The target is an HMA domain-containing protein from an unclassified Thiobacillus.

Target sequence: MYQFQVDGMGCSRCVNKITQAIQAHDPTAVVQADLDAGRISVATDAPADVVCEIVAKLGYRVRQSG

Starting antibody Fv, numbered sequentially along each chain: VH: EVQLVESGAEVKKPGASVKVSCKASGYTFNDYAITWVRQAPGQGLEWMGWIIPQNGQTNYAQRLQGRVTMTTDTSTSTAYMELRSLRSDDTAVYYCARLPRPRYGNSKDEKSPWGQGTLVTVSS VL: DIQMTQSPSSLSASVGDRVTITCRASQSIYNFLNWYQQKPGKAPKLLISAASNLQSGVPSRFSGSGSGTDFTLTISSLQPDDFATYYCQQNYGGTFTFGQGTKLEIK

Folding the sequences together gives this model.
Amino acid sequence: MYQFQVDGMGCSRCVNKITQAIQAHDPTAVVQADLDAGRISVATDAPADVVCEIVAKLGYRVRQSG
Amino acid sequence: EVQLVESGAEVKKPGASVKVSCKASGYTFNDYAITWVRQAPGQGLEWMGWIIPQNGQTNYAQRLQGRVTMTTDTSTSTAYMELRSLRSDDTAVYYCARLPRPRYGNSKDEKSPWGQGTLVTVSS
Amino acid sequence: DIQMTQSPSSLSASVGDRVTITCRASQSIYNFLNWYQQKPGKAPKLLISAASNLQSGVPSRFSGSGSGTDFTLTISSLQPDDFATYYCQQNYGGTFTFGQGTKLEIK
Repeated sequence: MYQFQVDGMGCSRCVNKITQAIQAHDPTAVVQADLDAGRISVATDAPADVVCEIVAKLGYRVRQSG
Repeated sequence: EVQLVESGAEVKKPGASVKVSCKASGYTFNDYAITWVRQAPGQGLEWMGWIIPQNGQTNYAQRLQGRVTMTTDTSTSTAYMELRSLRSDDTAVYYCARLPRPRYGNSKDEKSPWGQGTLVTVSS
Repeated sequence: DIQMTQSPSSLSASVGDRVTITCRASQSIYNFLNWYQQKPGKAPKLLISAASNLQSGVPSRFSGSGSGTDFTLTISSLQPDDFATYYCQQNYGGTFTFGQGTKLEIK
């Protein structure tokens, strides 16, 4: 499972938007969010840099943290 | 055991619609995306689209955009594919299939991750 | 849409032969490539995911290789049960497109 820090992820609507964008690329992906930590966990066969690119295109600052 | 059971064969006239059902059992329905694939007689496989039951998100093949609708009913663990404005070249076997989850320890790779297929015949 | 070109369209071979089927994508799909086997009247069966990951219960004579645009399915020693039609399928970027298939027949 990849870990990403996501700046600007302040609410459940942001989490849903990010989840749907990742799942639009990989409908098998599993996304779990920790809003307090500003972190998402992503299980996917996609490369981590592809996940970062998807999240960044939504306007969030994102980096892999694990 | 994981099973996908599709509705029975259909005969339709051009211009009609068809709605094929795919009843799932043996797993948590909302946890897995469902894809639909069709195969005309003697032809190859054609991907139609997928649906994520959890949130209703869909993606459709470009050739079918505007004619296809995929839905789910979580209370009955059933996926549906509706194809409208039928033409004779829509005659095919229609399959539903469960997409796997990413490999991280809990994937099911049981037999019959595909439905048995539903023949839809469109004849004038 | 990503186009998948499969080669050859049909192939005749004998039991014991080494068989190679290729698949080319119209753009890079990284390793997002599955191989399916289909026998007449049956639903397709997934053999290989992510270009090279052999599925549980699939004989080890099947292998997959490649990344980017060029992919290969190999059967190292053909068995009678292997006569079928084979499809590659890309699953990159939220779309799933199939190659046109390769019919593998007994010589």

All structures and binding effects described here are computed, not measured.

Step 1 combines VH L99Y and VL G93Y. VH L99 rests against target P27 and T28, while VL G93 grazes target A24 and H25. The variant is predicted to be a far worse binder than the starting design, which remains the current lead. No reliable binding mode emerges. Both replacements add bulk near the target's H25–T28 stretch, so crowding by either is plausible.

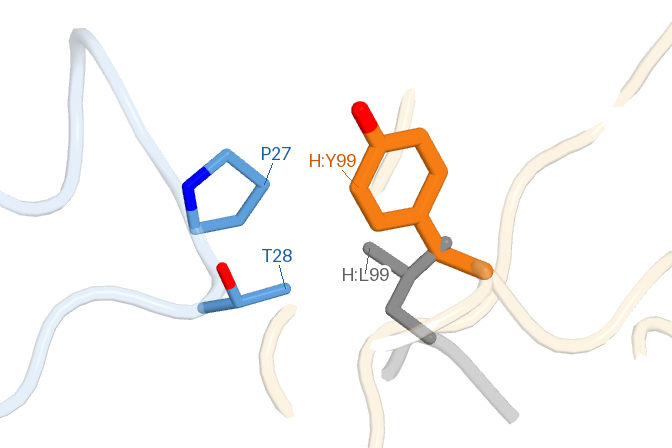
VH L99Y beside target P27 and T28, with the old side chain gray, the new one orange and target residues blue. Only one of the repeated predictions is pictured each time, with dashes for its possible hydrogen bonds; the discussion ignores those that don't recur across predictions.

Step 2 makes VH A33V, at an alanine that contacts target P27. With this replacement, the binder is expected to bind about equally well, so it is not kept. Valine also reaches target T28, and VH N55 gains a hydrogen bond to target Q23. However, VH L99 loses target P27 and VL F32 loses target P47, suggesting that the extra bulk merely redistributes contact.

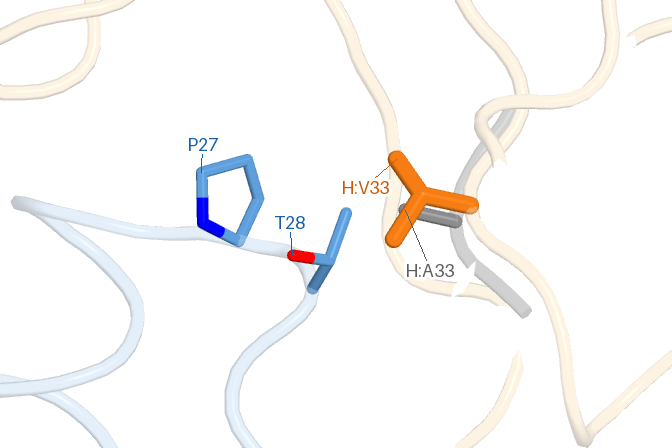
VH A33V with target P27 and T28.

Step 3 pairs VH R101N with VL Y30D. The arginine only brushes target T28 and V30, and the tyrosine lies against target P47. Predicted binding strength is far lower than for the current lead, and both are dropped. The complex cannot be placed with confidence. Trading a ring for a negative charge near target D45 could be costly, though the VH replacement may also contribute.

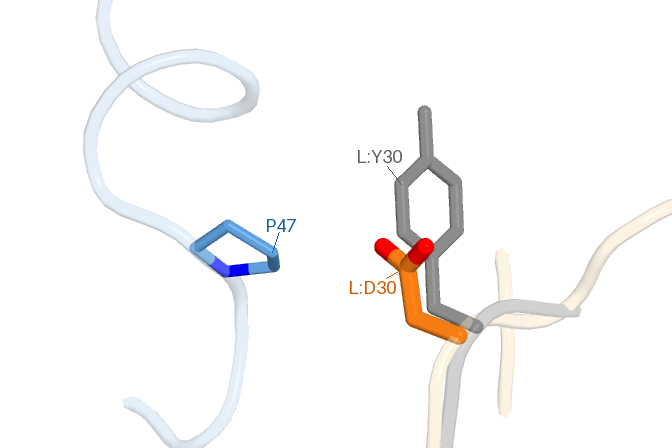
VL Y30D, laid onto the earlier design's pose, with target P47.

Step 4 tries VH R101T, again at the fringe of target T28 and V30, with VL G94N. That glycine forms a backbone-to-backbone hydrogen bond with target H25. The variant is modelled as a far worse binder and is discarded. Its position on the target is uncertain. Glycine may permit a close backbone approach that asparagine hinders, but the replacements cannot be separated.

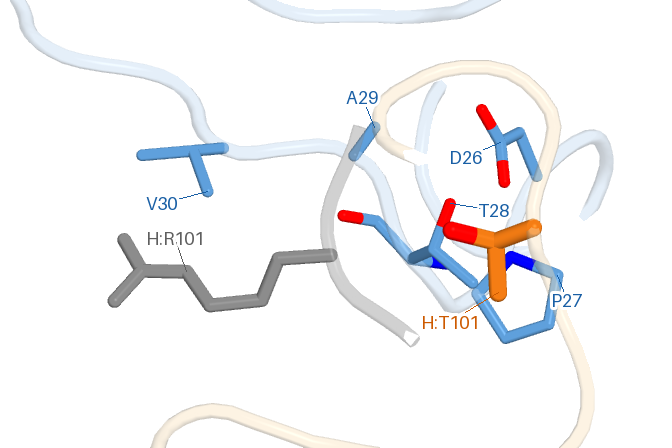
VH R101T, laid onto the earlier design's pose, with target D26, P27, T28, A29 and V30.

Step 5 combines VL F32Y and VL G94L. The phenylalanine covers target D45, A46 and P47, and the glycine bonds to the backbone of target H25. If both are made, the binder is predicted to bind far worse, so the current lead stands. Again there is no dependable pose. Steps 4 and 5 both remove VL G94, which makes it a likely sensitive position, although neither changes it alone.

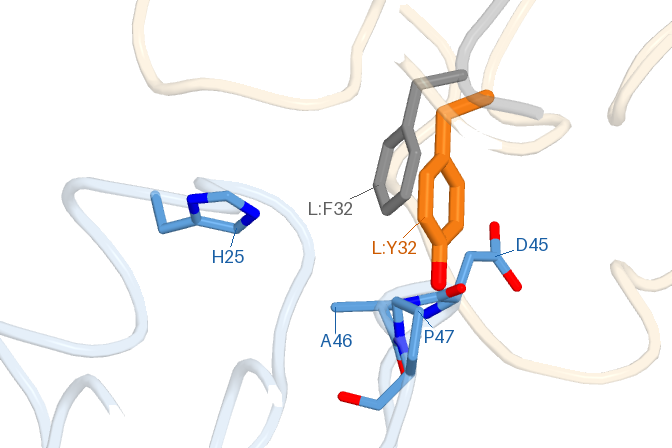
VL F32Y, laid onto the earlier design's pose, with target H25, D45, A46 and P47.

Step 6 makes VH E110N, at a CDR-H3 residue with no consistent target contact. Computed binding strength is higher, and the variant becomes the current lead. The asparagine also stays clear of the target, but VL Y30 now reaches target V50 and VL A50 meets target D45. The effect appears indirect: removing a negative charge may alter the loop or ease the approach to the target's aspartates.

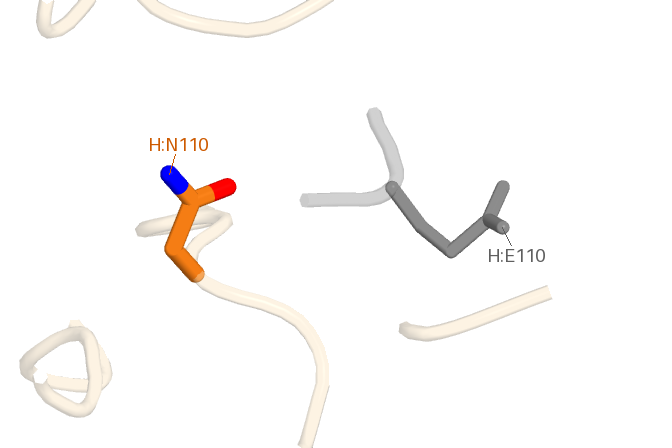
VH E110N, with the old binder laid onto the new pose and no target residue close enough to draw.

Step 7 pairs VL Y92L with VL F96P, whose original rings sit against target H25 and P27, respectively. The variant is predicted to be a far worse binder than the current lead and is set aside. Leucine only skims H25, proline has no lasting contact, and the contacts gained in step 6 disappear. The smaller side chains probably leave this target loop poorly covered, and proline may also distort CDR-L3.

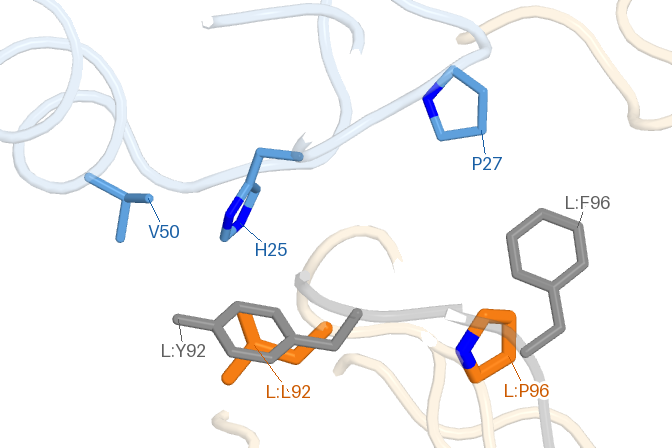
VL Y92L and VL F96P with target H25, P27 and V50.

Step 8 combines VH Q57L and VL N53R. The glutamine touches target Q20 and hydrogen-bonds to its backbone, whereas the asparagine has no regular partner. With both replacements, the binder is expected to bind better, and this becomes the current lead. Leucine spreads across target Q20, Q23 and A24, arginine forms a salt bridge with target D45, and VH N55 hydrogen-bonds to target Q23. Broader nonpolar contact along the helix and the new charge pair could each help.

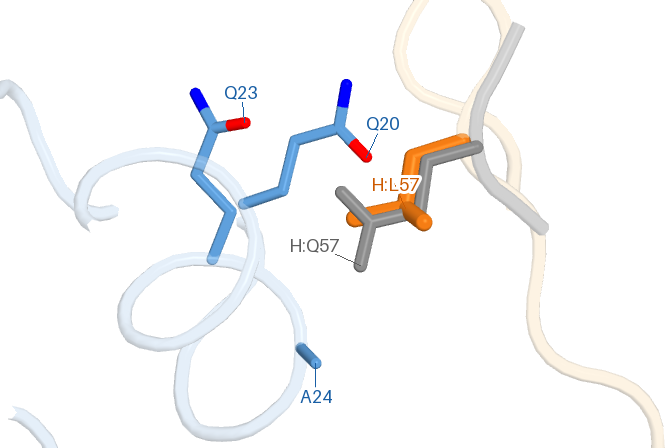
VH Q57L with target Q20, Q23 and A24.

Step 9 makes VH L57Q and VH K108E. The leucine lies along target Q20, Q23 and A24, while the lysine makes no sustained contact. Predicted binding strength is lower, so the current lead stays. Glutamine recovers its backbone hydrogen bond to target Q20 but gives up leucine's coverage, and VH N55 loses its bond to target Q23. That exchange may explain the decline, although the glutamate, still out of contact, could act through its charge.

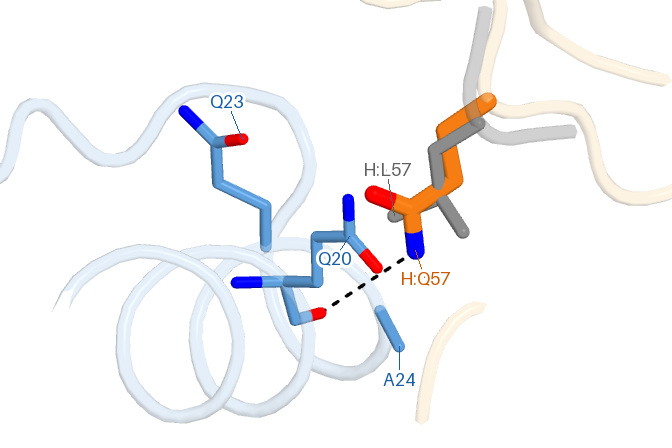
VH L57Q with target Q20, Q23 and A24.

Step 10 pairs VL N31S with VL F32M. The asparagine lightly touches target D45, and in the current lead the phenylalanine contacts target H25, D45 and A46. The variant is modelled as a better binder and takes over as the current lead. Serine falls out of contact, while methionine keeps D45 and A46 and exchanges H25 for target D26. A flexible chain may fit between these target loops better than a rigid ring, but serine's share is unknown.

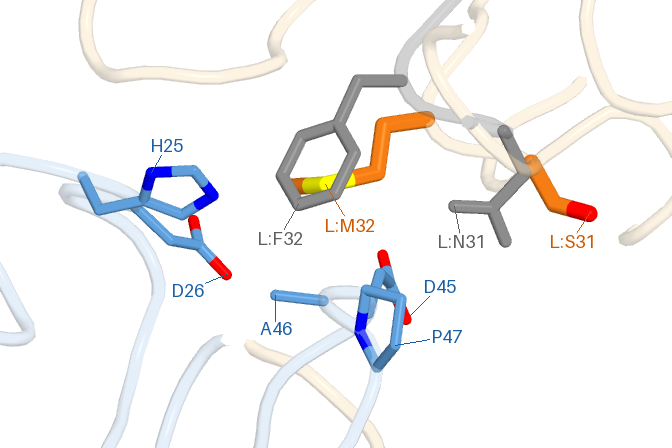
VL F32M and VL N31S with target H25, D26, D45, A46 and P47.

Step 11 combines VH I52M and VH L57I. The isoleucine bridges target Q23 and P27, and the leucine spans target Q20, Q23 and A24. If both are made, the binder is predicted to bind worse, so neither is retained. Methionine holds only Q23, the new isoleucine holds only Q20, and VH A33 loses target P27. Both side chains remain hydrophobic, so shape seems to matter here too.

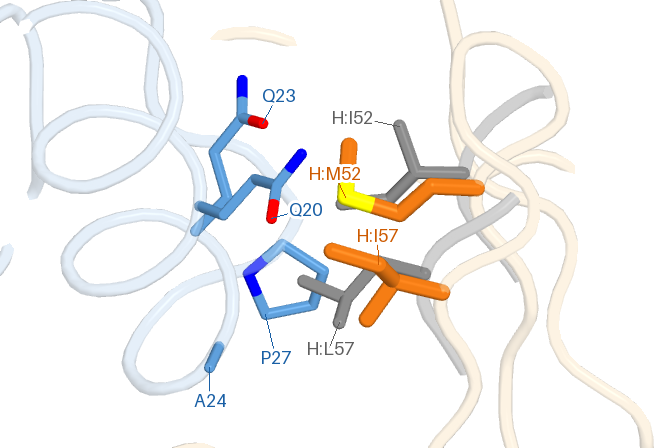
VH L57I and VH I52M with target Q20, Q23, A24 and P27.

Step 12 tries VH N55D with VL N91Y. VH N55 hydrogen-bonds to target Q23, and VL N91 just reaches target H25. Computed binding strength is about level with the current lead, which is kept. Aspartate shifts the hydrogen bond to target Q20 and leans against it, tyrosine touches and hydrogen-bonds to target D45, and VH R101 settles against target V30. The added contacts may be offset by the cost of taking polar groups out of water.

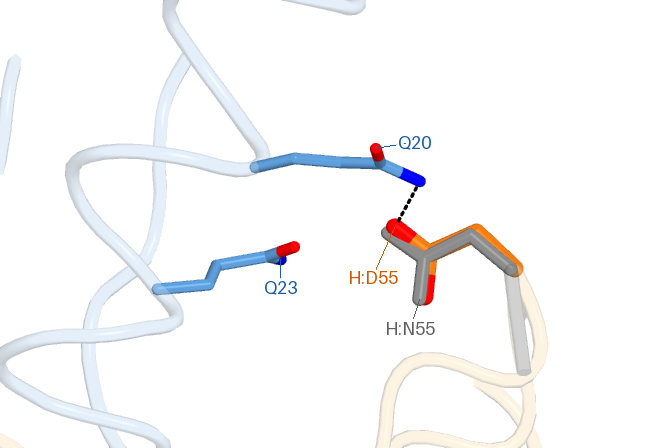
VH N55D with target Q20 and Q23.

Step 13 makes VL Y92F, at the tyrosine resting on target H25. The variant is predicted to be about as good a binder as the current lead and is not adopted. Phenylalanine preserves the contact, suggesting that the ring does the work and the hydroxyl is dispensable.

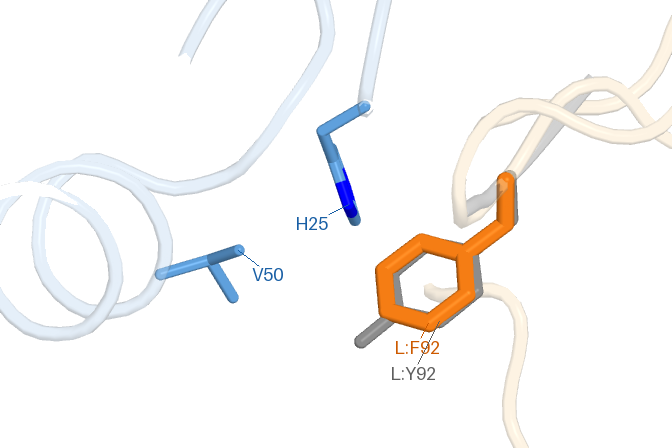
VL Y92F with target H25 and V50.

Step 14 makes VH N55H, at the asparagine hydrogen-bonded to target Q23. With this replacement, the binder is expected to bind about equally well, leaving the current lead unchanged. Histidine keeps the bond and adds contact with target Q20. VH R101 also gains target V30, but VH L57 loses target Q23, so the changes may cancel.

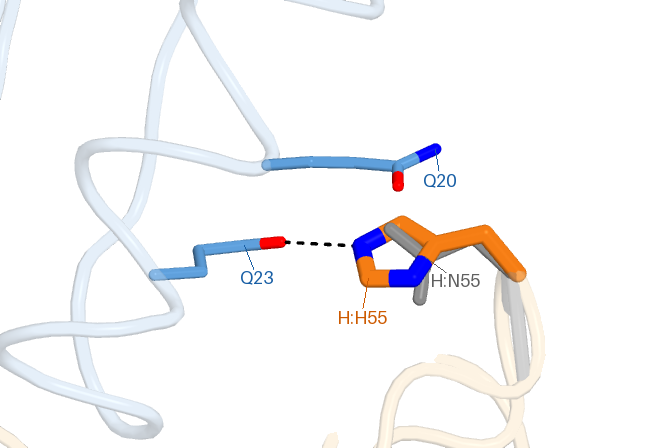
VH N55H with target Q20 and Q23.

Step 15 makes VH R101M, where arginine sits at the edge of target T28 and V30. Predicted binding strength is about level, and the replacement is not carried forward. Methionine lies against V30 and VH R103 gains a backbone hydrogen bond to target D45, while VH Y104 loses target V30 and A43. One contact appears to displace another. The arginine's charge seems unnecessary, which points toward the VL replacements in steps 3 and 4, though short polar residues here could still be unfavorable.

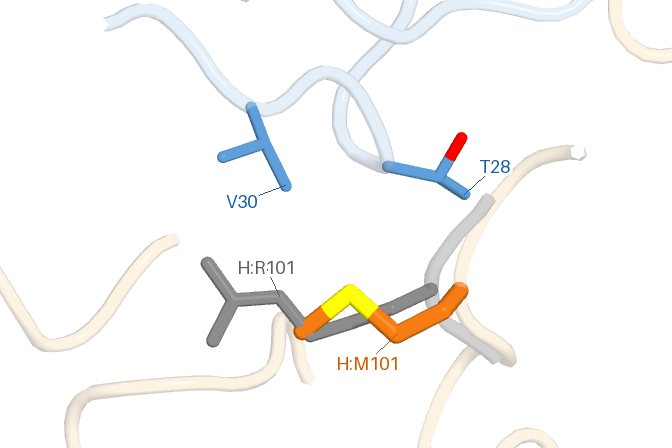
VH R101M with target T28 and V30.

Step 16 combines VH L57Q and VL M32F. The leucine covers target Q20, Q23 and A24, and the methionine meets target D26, D45 and A46. The variant is modelled as a worse binder, so the current lead holds. Phenylalanine keeps methionine's partners, whereas glutamine retreats to Q20, bonding to its backbone, and VH N55 loses its hydrogen bond to target Q23. The echo of step 9 supports leucine at VH 57, without isolating its effect.

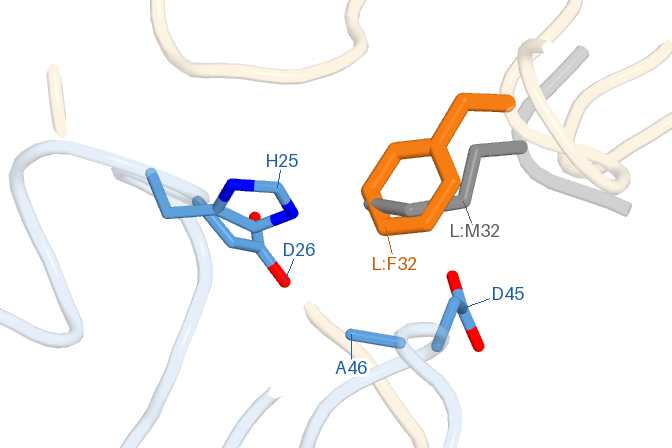
VL M32F with target H25, D26, D45 and A46.

Step 17 makes VH Q54L, at a glutamine in slight contact with target Q23. If it is made, the binder is predicted to bind about equally well, and the current lead is retained. Leucine finds no stable partner, so this position is probably too peripheral to benefit from a hydrophobic side chain.

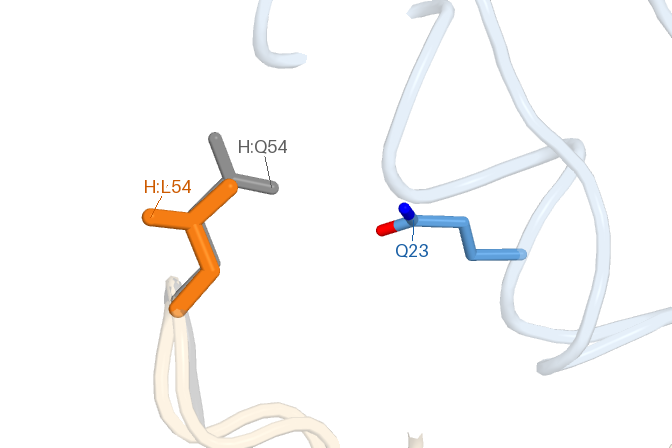
VH Q54L with target Q23.

The best design overall comes from step 10 and carries VH Q57L and E110N with VL N31S, F32M and N53R. It is predicted to bind far better than the starting design, with a confidently modelled interface.

Final sequences: VH: EVQLVESGAEVKKPGASVKVSCKASGYTFNDYAITWVRQAPGQGLEWMGWIIPQNGLTNYAQRLQGRVTMTTDTSTSTAYMELRSLRSDDTAVYYCARLPRPRYGNSKDNKSPWGQGTLVTVSS VL: DIQMTQSPSSLSASVGDRVTITCRASQSIYSMLNWYQQKPGKAPKLLISAASRLQSGVPSRFSGSGSGTDFTLTISSLQPDDFATYYCQQNYGGTFTFGQGTKLEIK

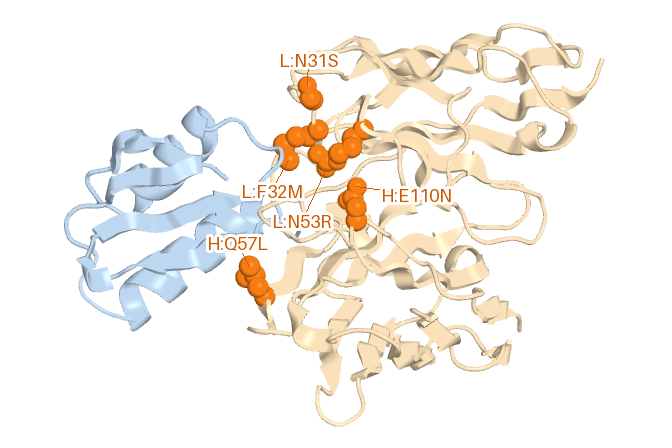
The final complex, with the target pale blue, the binder pale orange and side chains that differ from the start as orange spheres.

The predictions favor a binder that encloses target P27 with nonpolar side chains, here VH A33, W50, I52 and L99 and VL F96. Beside it, target H25 suits an aromatic ring at VL 92 and backbone hydrogen bonds from VL G93 and G94. Along the target helix at Q20, Q23 and A24, the favored designs have leucine at VH 57 and a hydrogen-bonding residue at VH 55, where asparagine and histidine serve about equally.

Around target D45, they combine arginine at VL 53 for the salt bridge, methionine at VL 32 and tyrosine at VL 30 against target P47 and V50. VH P102 and Y104 cover the flank around target A43, and VH 110 favors asparagine over glutamate despite lying outside the contact surface.

The predictions caution against enlarging the CDR-L3 glycines or VH L99, removing the rings at VL 30, 92 and 96, and reshaping VH I52 and L57, although all of that evidence comes from paired replacements. Added contacts that displace a neighbor's bring no clear predicted gain.